A phenylalanine on a short helix sits at the heart of this binding site, with hydrophobic side chains on one flank and acidic ones on the other. It belongs to our target, a lipocalin-like domain-containing protein from Chitinophagaceae.

The target sequence: MKHTFPFLLAALLLLAITSCSKSDDERGASTAVATSLRSGTWRVTTYSDNGADETTDFNSFTFIFTNSGTVTATNSILTANGTWSTGIDDSKHKLNLNFSSPAFFSEISEDWEIVSQSSTQVSLRHVSGGSGEIDLLVFQKN

The starting design, a helical minibinder of 94 residues: MDIREEIRELKKELKRLSEIAKRGSPEVRRILMAQIRYLKKMIKKVKSGKHLDDPERKKLRERIKEFKEYLKMIKAAMKEFKKMKKRRKRRKKR

Nothing here is measured in a lab; structures and outcomes alike are computational predictions.

The binder lays its second helix across that phenylalanine, target F104. Each variant mutates the parent sequence, meaning the best binder so far, and is compared with it.

## R30Q and Y38A

Binder R30 rests on target T56, while Y38 covers target A103, F104 and E107. Is R30Q with Y38A deleterious to binding?

Result: Yes, it is predicted to be deleterious. Q30 adds a hydrogen bond to the T56 backbone, but A38 no longer reaches A103. Losing the aromatic ring probably outweighs the new bond.

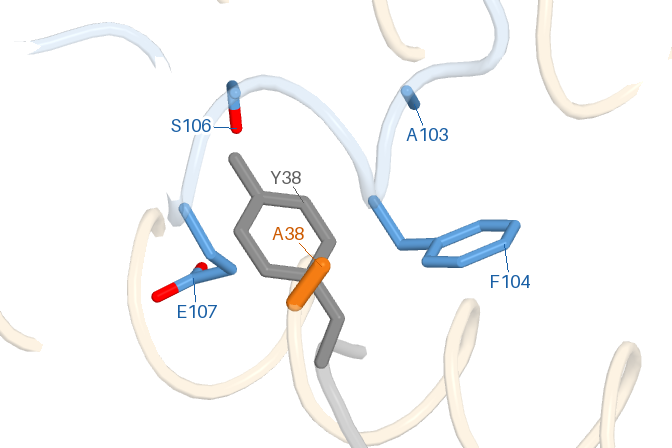
Y38A beside target A103, F104 and E107, with the old side chain gray, the new one orange and target residues blue. In every panel, a dashed line is a polar contact in that particular model; the text goes by what most predictions agree on, which may be fewer bonds.

## E27I, R30P and A34V

Along helix 2, E27 touches target I77, R30 meets target T56, and A34 nestles against target D57 and F104. Do E27I, R30P and A34V raise, lower or preserve binding?

Result: They sharply lower predicted binding, leaving no reliable placement on the target. Proline may disrupt the helix, and valine may crowd the space alanine fills.

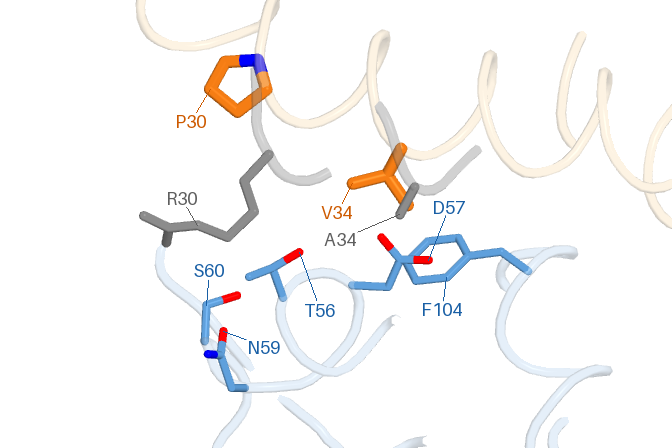
A34V and R30P with target T56, D57 and F104.

## Q35K, R37K and Y38A

Binder Q35 hydrogen-bonds to the backbone of target F104, Y38 lies against that residue, and R37 forms a salt bridge with target D57. Is the Q35K, R37K, Y38A variant predicted to bind more strongly?

Result: No, it appears to bind far more weakly, and its position is uncertain. Lysine keeps the charge at 37, so arginine's shape, the missing ring or the new charge at 35 could be responsible.

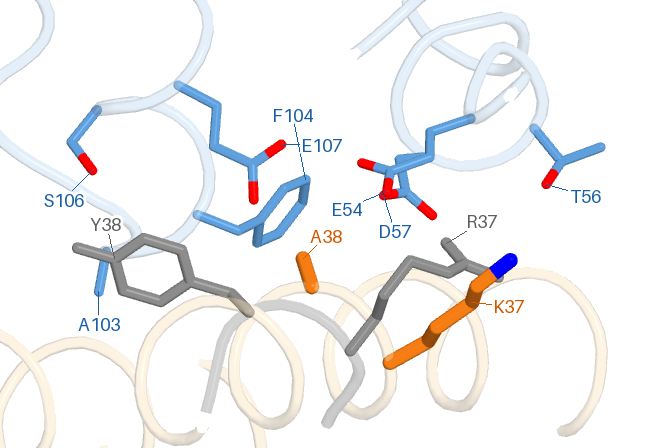
R37K and Y38A overlaid on the parent's pose, near target E54, D57 and F104.

## Q35R, R37H and E66V

Binder Q35 contacts target F104, R37 spans target E54 and D57, and E66, on helix 3, grazes target S100 and A103. Would you expect Q35R, R37H and E66V to help the binder engage?

Result: No, they are expected to hinder engagement severely, and no convincing complex emerges. Histidine, short and mostly uncharged, probably cannot maintain the salt bridge to D57.

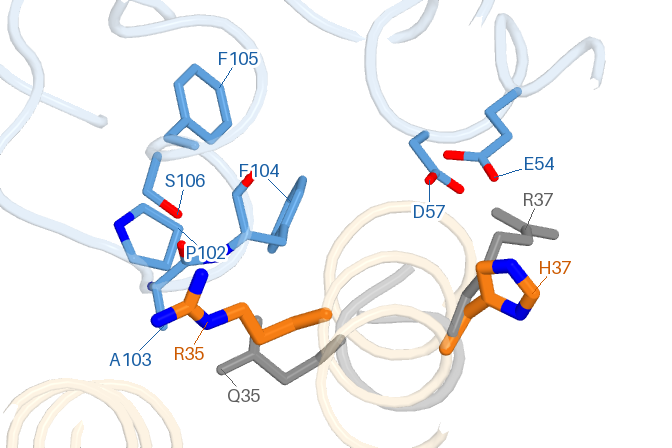
Q35R and R37H overlaid on the parent's pose, near target E54, D57 and F104.

## E27V, A34L and R63E

Binder E27 leans on target I77, A34 faces target D57 and F104, and R63 brushes target S106. True or false: the E27V, A34L, R63E variant would outperform the parent sequence?

Result: False, it is predicted to underperform badly, with no dependable pose. Leucine may be too bulky at 34, and R63E brings negative charge toward an already acidic site.

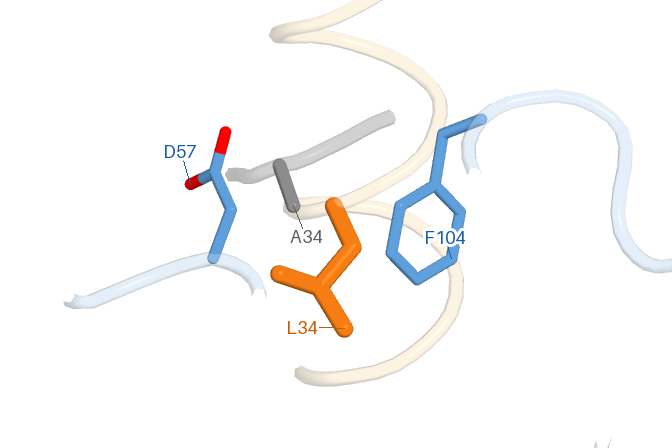
A34L with target D57 and F104.

## E27Y and E66Q

These two binder glutamates lie at the margins, E27 against target I77 and E66 just reaching target S100 and A103. Is E27Y with E66Q deleterious to binding?

Result: Yes, the predicted effect is deleterious. The binder's placement is uncertain, so there are no new contacts to explain the loss.

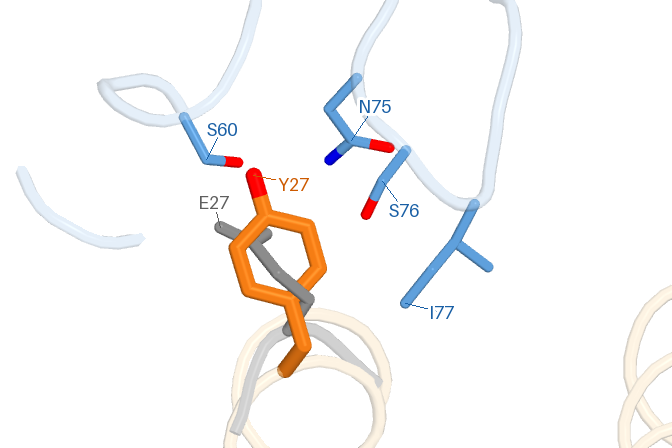
E27Y with target S60, N75 and I77.

## A34R, R37E and F67M

Binder A34 and R37 both meet target D57, while F67 has no consistent target contact. Do A34R, R37E and F67M raise, lower or preserve binding?

Result: They lower predicted binding greatly, and no clear docking arrangement remains. Glutamate at 37 would likely repel target E54 and D57, and arginine may not fit at 34.

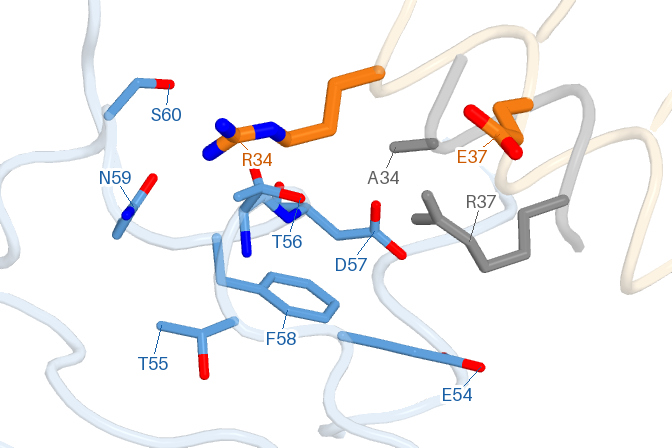
A34R and R37E overlaid on the parent's pose, near target E54, T56 and D57.

## E27G and Q35M

Binder E27 sits against target I77, and Q35 both touches target F104 and hydrogen-bonds to its backbone. Is the E27G, Q35M variant predicted to bind more strongly?

Result: Yes, it appears to bind more strongly, and it becomes the parent sequence. G27 only skims I77, and M35 stays against F104 without the hydrogen bond. Binder I31 gains contact with target L78, and R37 adds packing against target D57. Removing a charge beside isoleucine and offering phenylalanine a hydrophobic partner could each help.

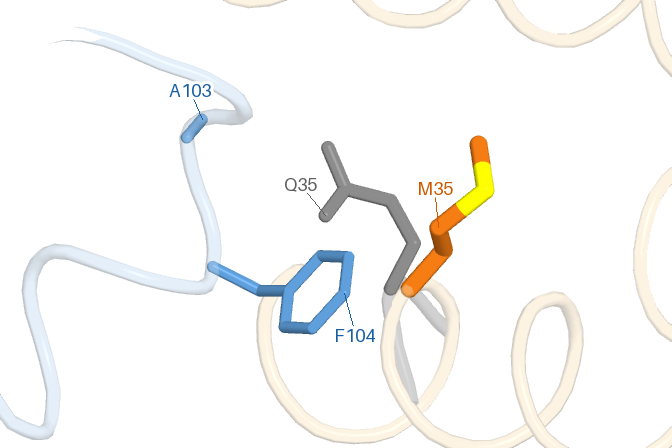
Q35M with target A103 and F104.

## R37H and K41N

Binder R37 pairs with target D57, while K41 forms salt bridges with target D49, E54 and E107. Would you expect R37H and K41N to help engagement?

Result: No, they should hinder it greatly, and the predicted complex is unreliable. The likely cause is that the acidic patch loses both positive partners at once.

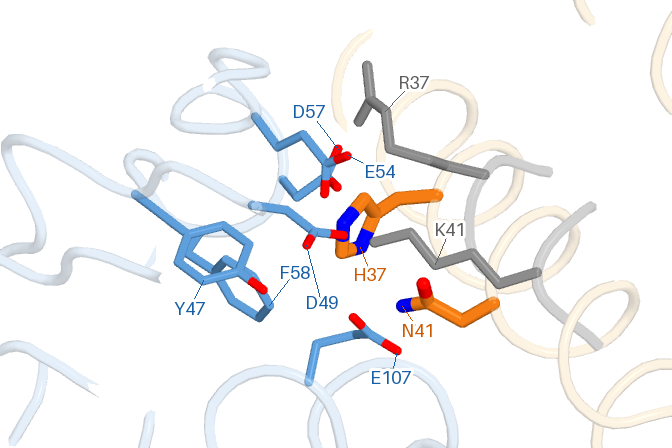
R37H and K41N overlaid on the parent's pose, near target D49, E54, D57 and E107.

## R37E, Y38K and F67V

Binder R37 lies across target E54 and D57, Y38 covers target A103, F104 and E107, and F67 now touches A103 too. True or false: R37E, Y38K and F67V together would beat the parent sequence?

Result: False, predicted binding falls far short, with no trustworthy pose. Reversing a charge beside the acids while stripping away two aromatic rings probably costs both attraction and packing.

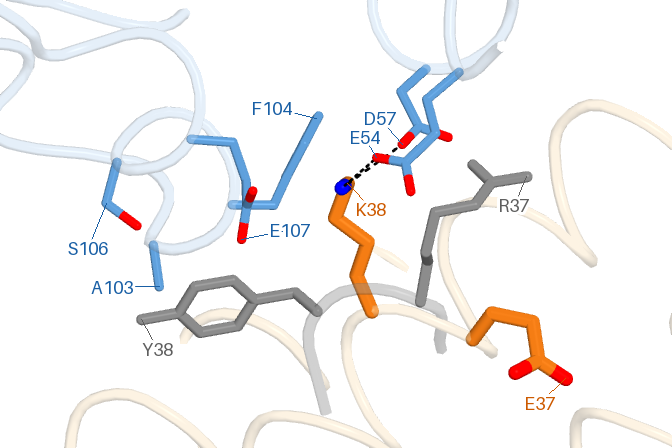
Y38K and R37E with target E54, D57, F104 and E107.

## E6I, R30Q and I36A

Binder R30 now only grazes target T56, N59 and S60, while E6 and I36 make no lasting target contact. Are E6I, R30Q and I36A deleterious to binding?

Result: No, they are predicted to be advantageous, and all three carry forward. Q30 hydrogen-bonds to N59 and the T56 backbone, and binder R63 settles against target A103. Glutamine seems well suited to this polar edge, though the other mutations may contribute. Its presence here also points to Y38A as the first variant's likelier problem.

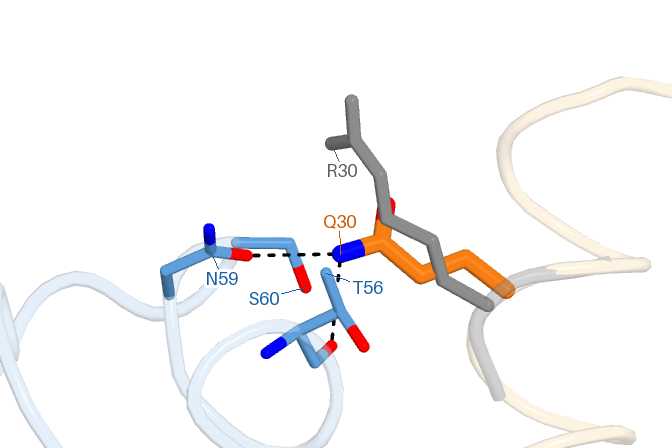
R30Q with target T56, N59 and S60.

## Y38F and F81E

In this parent, Y38 covers target A103, F104 and E107 and hydrogen-bonds to target S106. Binder F81 lies outside the interface. Do Y38F and F81E raise, lower or preserve binding?

Result: They raise predicted binding, and both are kept. F38 retains the ring's packing without the bond to S106, suggesting that the hydroxyl is dispensable. The contacts do not explain the gain itself.

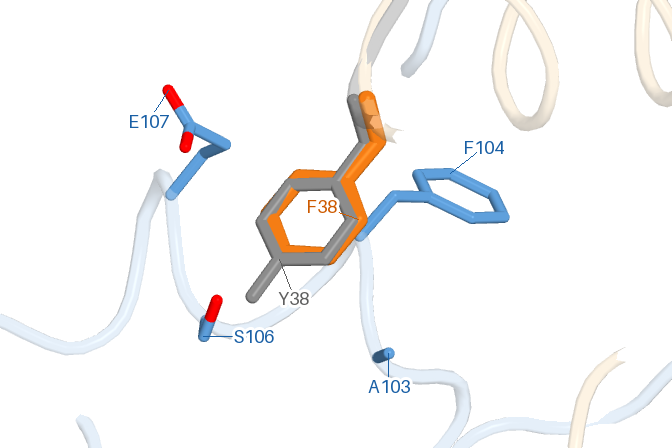
Y38F with target A103, F104, S106 and E107.

## Q30E, A34T and F38I

Binder Q30 hydrogen-bonds to target T56 and N59, while A34 and F38 both meet target F104. Is the Q30E, A34T, F38I variant predicted to bind more strongly?

Result: No, it appears much weaker and cannot be placed reliably. Glutamate lacks glutamine's hydrogen-bond donor, threonine may crowd position 34, and isoleucine offers no flat ring. Any of these could contribute.

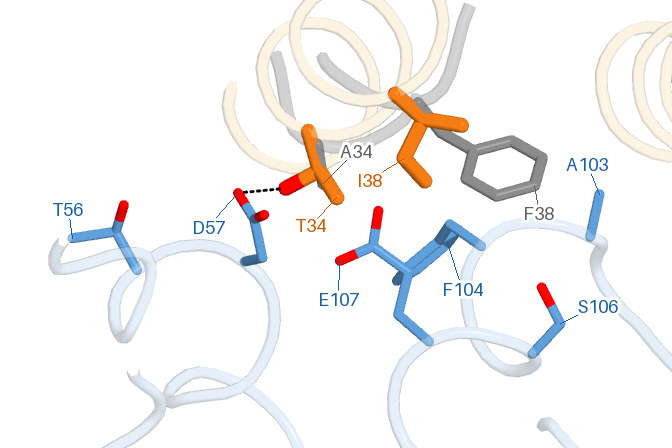
F38I and A34T with target D57, A103, F104 and E107.

## L17A, I20L and P55E

Binder L17 and I20 sit on helix 1 and P55 on helix 3, none in regular contact with the target. Would you expect L17A, I20L and P55E to help engagement?

Result: Yes, they are predicted to help, and they join the parent sequence. The new residues also stay off the target, so direct contacts offer no explanation. The effect may come through the binder's own fold, perhaps because glutamate suits a helix better than proline.

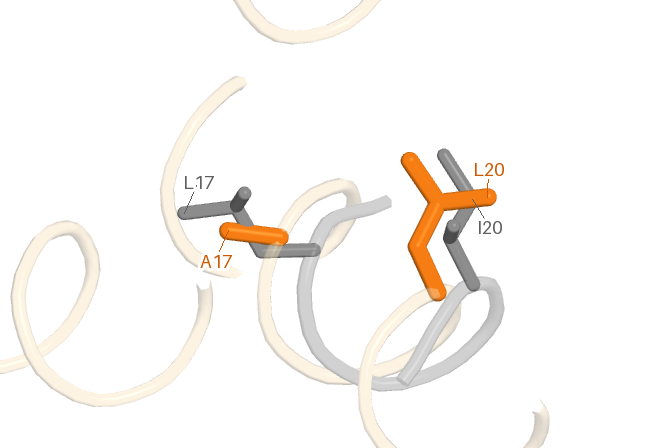
L17A and I20L, with no target residue near enough to draw.

## F38Y and K47R

Binder F38 rests on target A103, F104 and E107, while K47 has no steady partner on the target. True or false: F38Y with K47R would outperform the parent sequence?

Result: False, the two roughly tie in predicted binding, so the parent stays. Y38 regains the hydrogen bond to target S106 with no evident benefit, again suggesting that the ring does the work.

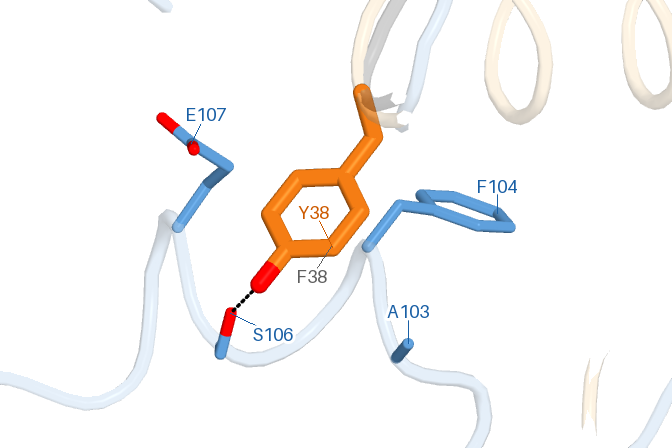
F38Y with target A103, F104, S106 and E107.

## M42Q, Y70E and K89G

Binder Y70 lies against target L78 and P102 and hydrogen-bonds to target S101, while M42 and K89 are off the interface. Are M42Q, Y70E and K89G deleterious to binding?

Result: No, they are predicted to be about neutral, and are not kept. E70 still touches P102 but loses L78 and S101. It bonds to the backbone of target A103, while binder E66 loses that same bond and its packing on P102 and A103. The tie despite these losses suggests a tolerant edge of the interface.

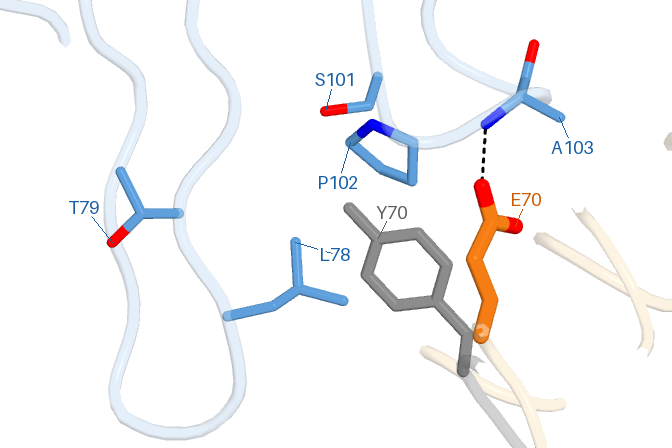
Y70E with target L78, S101, P102 and A103.

## What this target wants

The best design carries E6I, L17A, I20L, E27G, R30Q, Q35M, I36A, Y38F, P55E and F81E. It is predicted to bind far better than the start, with a confidently modelled interface.

Its sequence: MDIREIIRELKKELKRASELAKRGSPGVRQILMAMARFLKKMIKKVKSGKHLDDEERKKLRERIKEFKEYLKMIKAAMKEEKKMKKRRKRRKKR

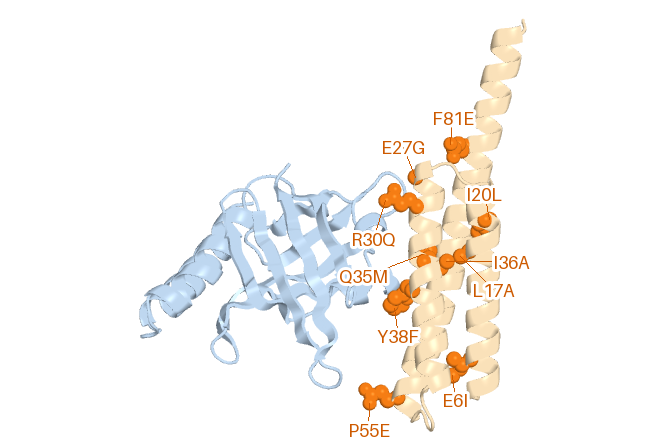
The final complex, with the target pale blue, the binder pale orange and side chains that differ from the start as orange spheres.

The predictions favor a second helix that surrounds target F104 with a small A34, a hydrophobic M35 and an aromatic ring, phenylalanine or tyrosine, at 38. At one end, binder R37 and K41 supply positive charge to target D49, E54, D57 and E107. At the other, binder V28 and I31 cover target I77, and Q30 hydrogen-bonds to target T56 and N59. Helix 3 adds support around target P102 and A103, where binder position 70 seems more forgiving. Changes away from the interface can also improve predicted binding.

Because mutations always come in groups here, lessons about single positions are inferences. With that caution, the predictions argue against enlarging A34, replacing R37, removing the ring at 38, putting proline in the contact helix or taking positive charge away from the target's acidic patch.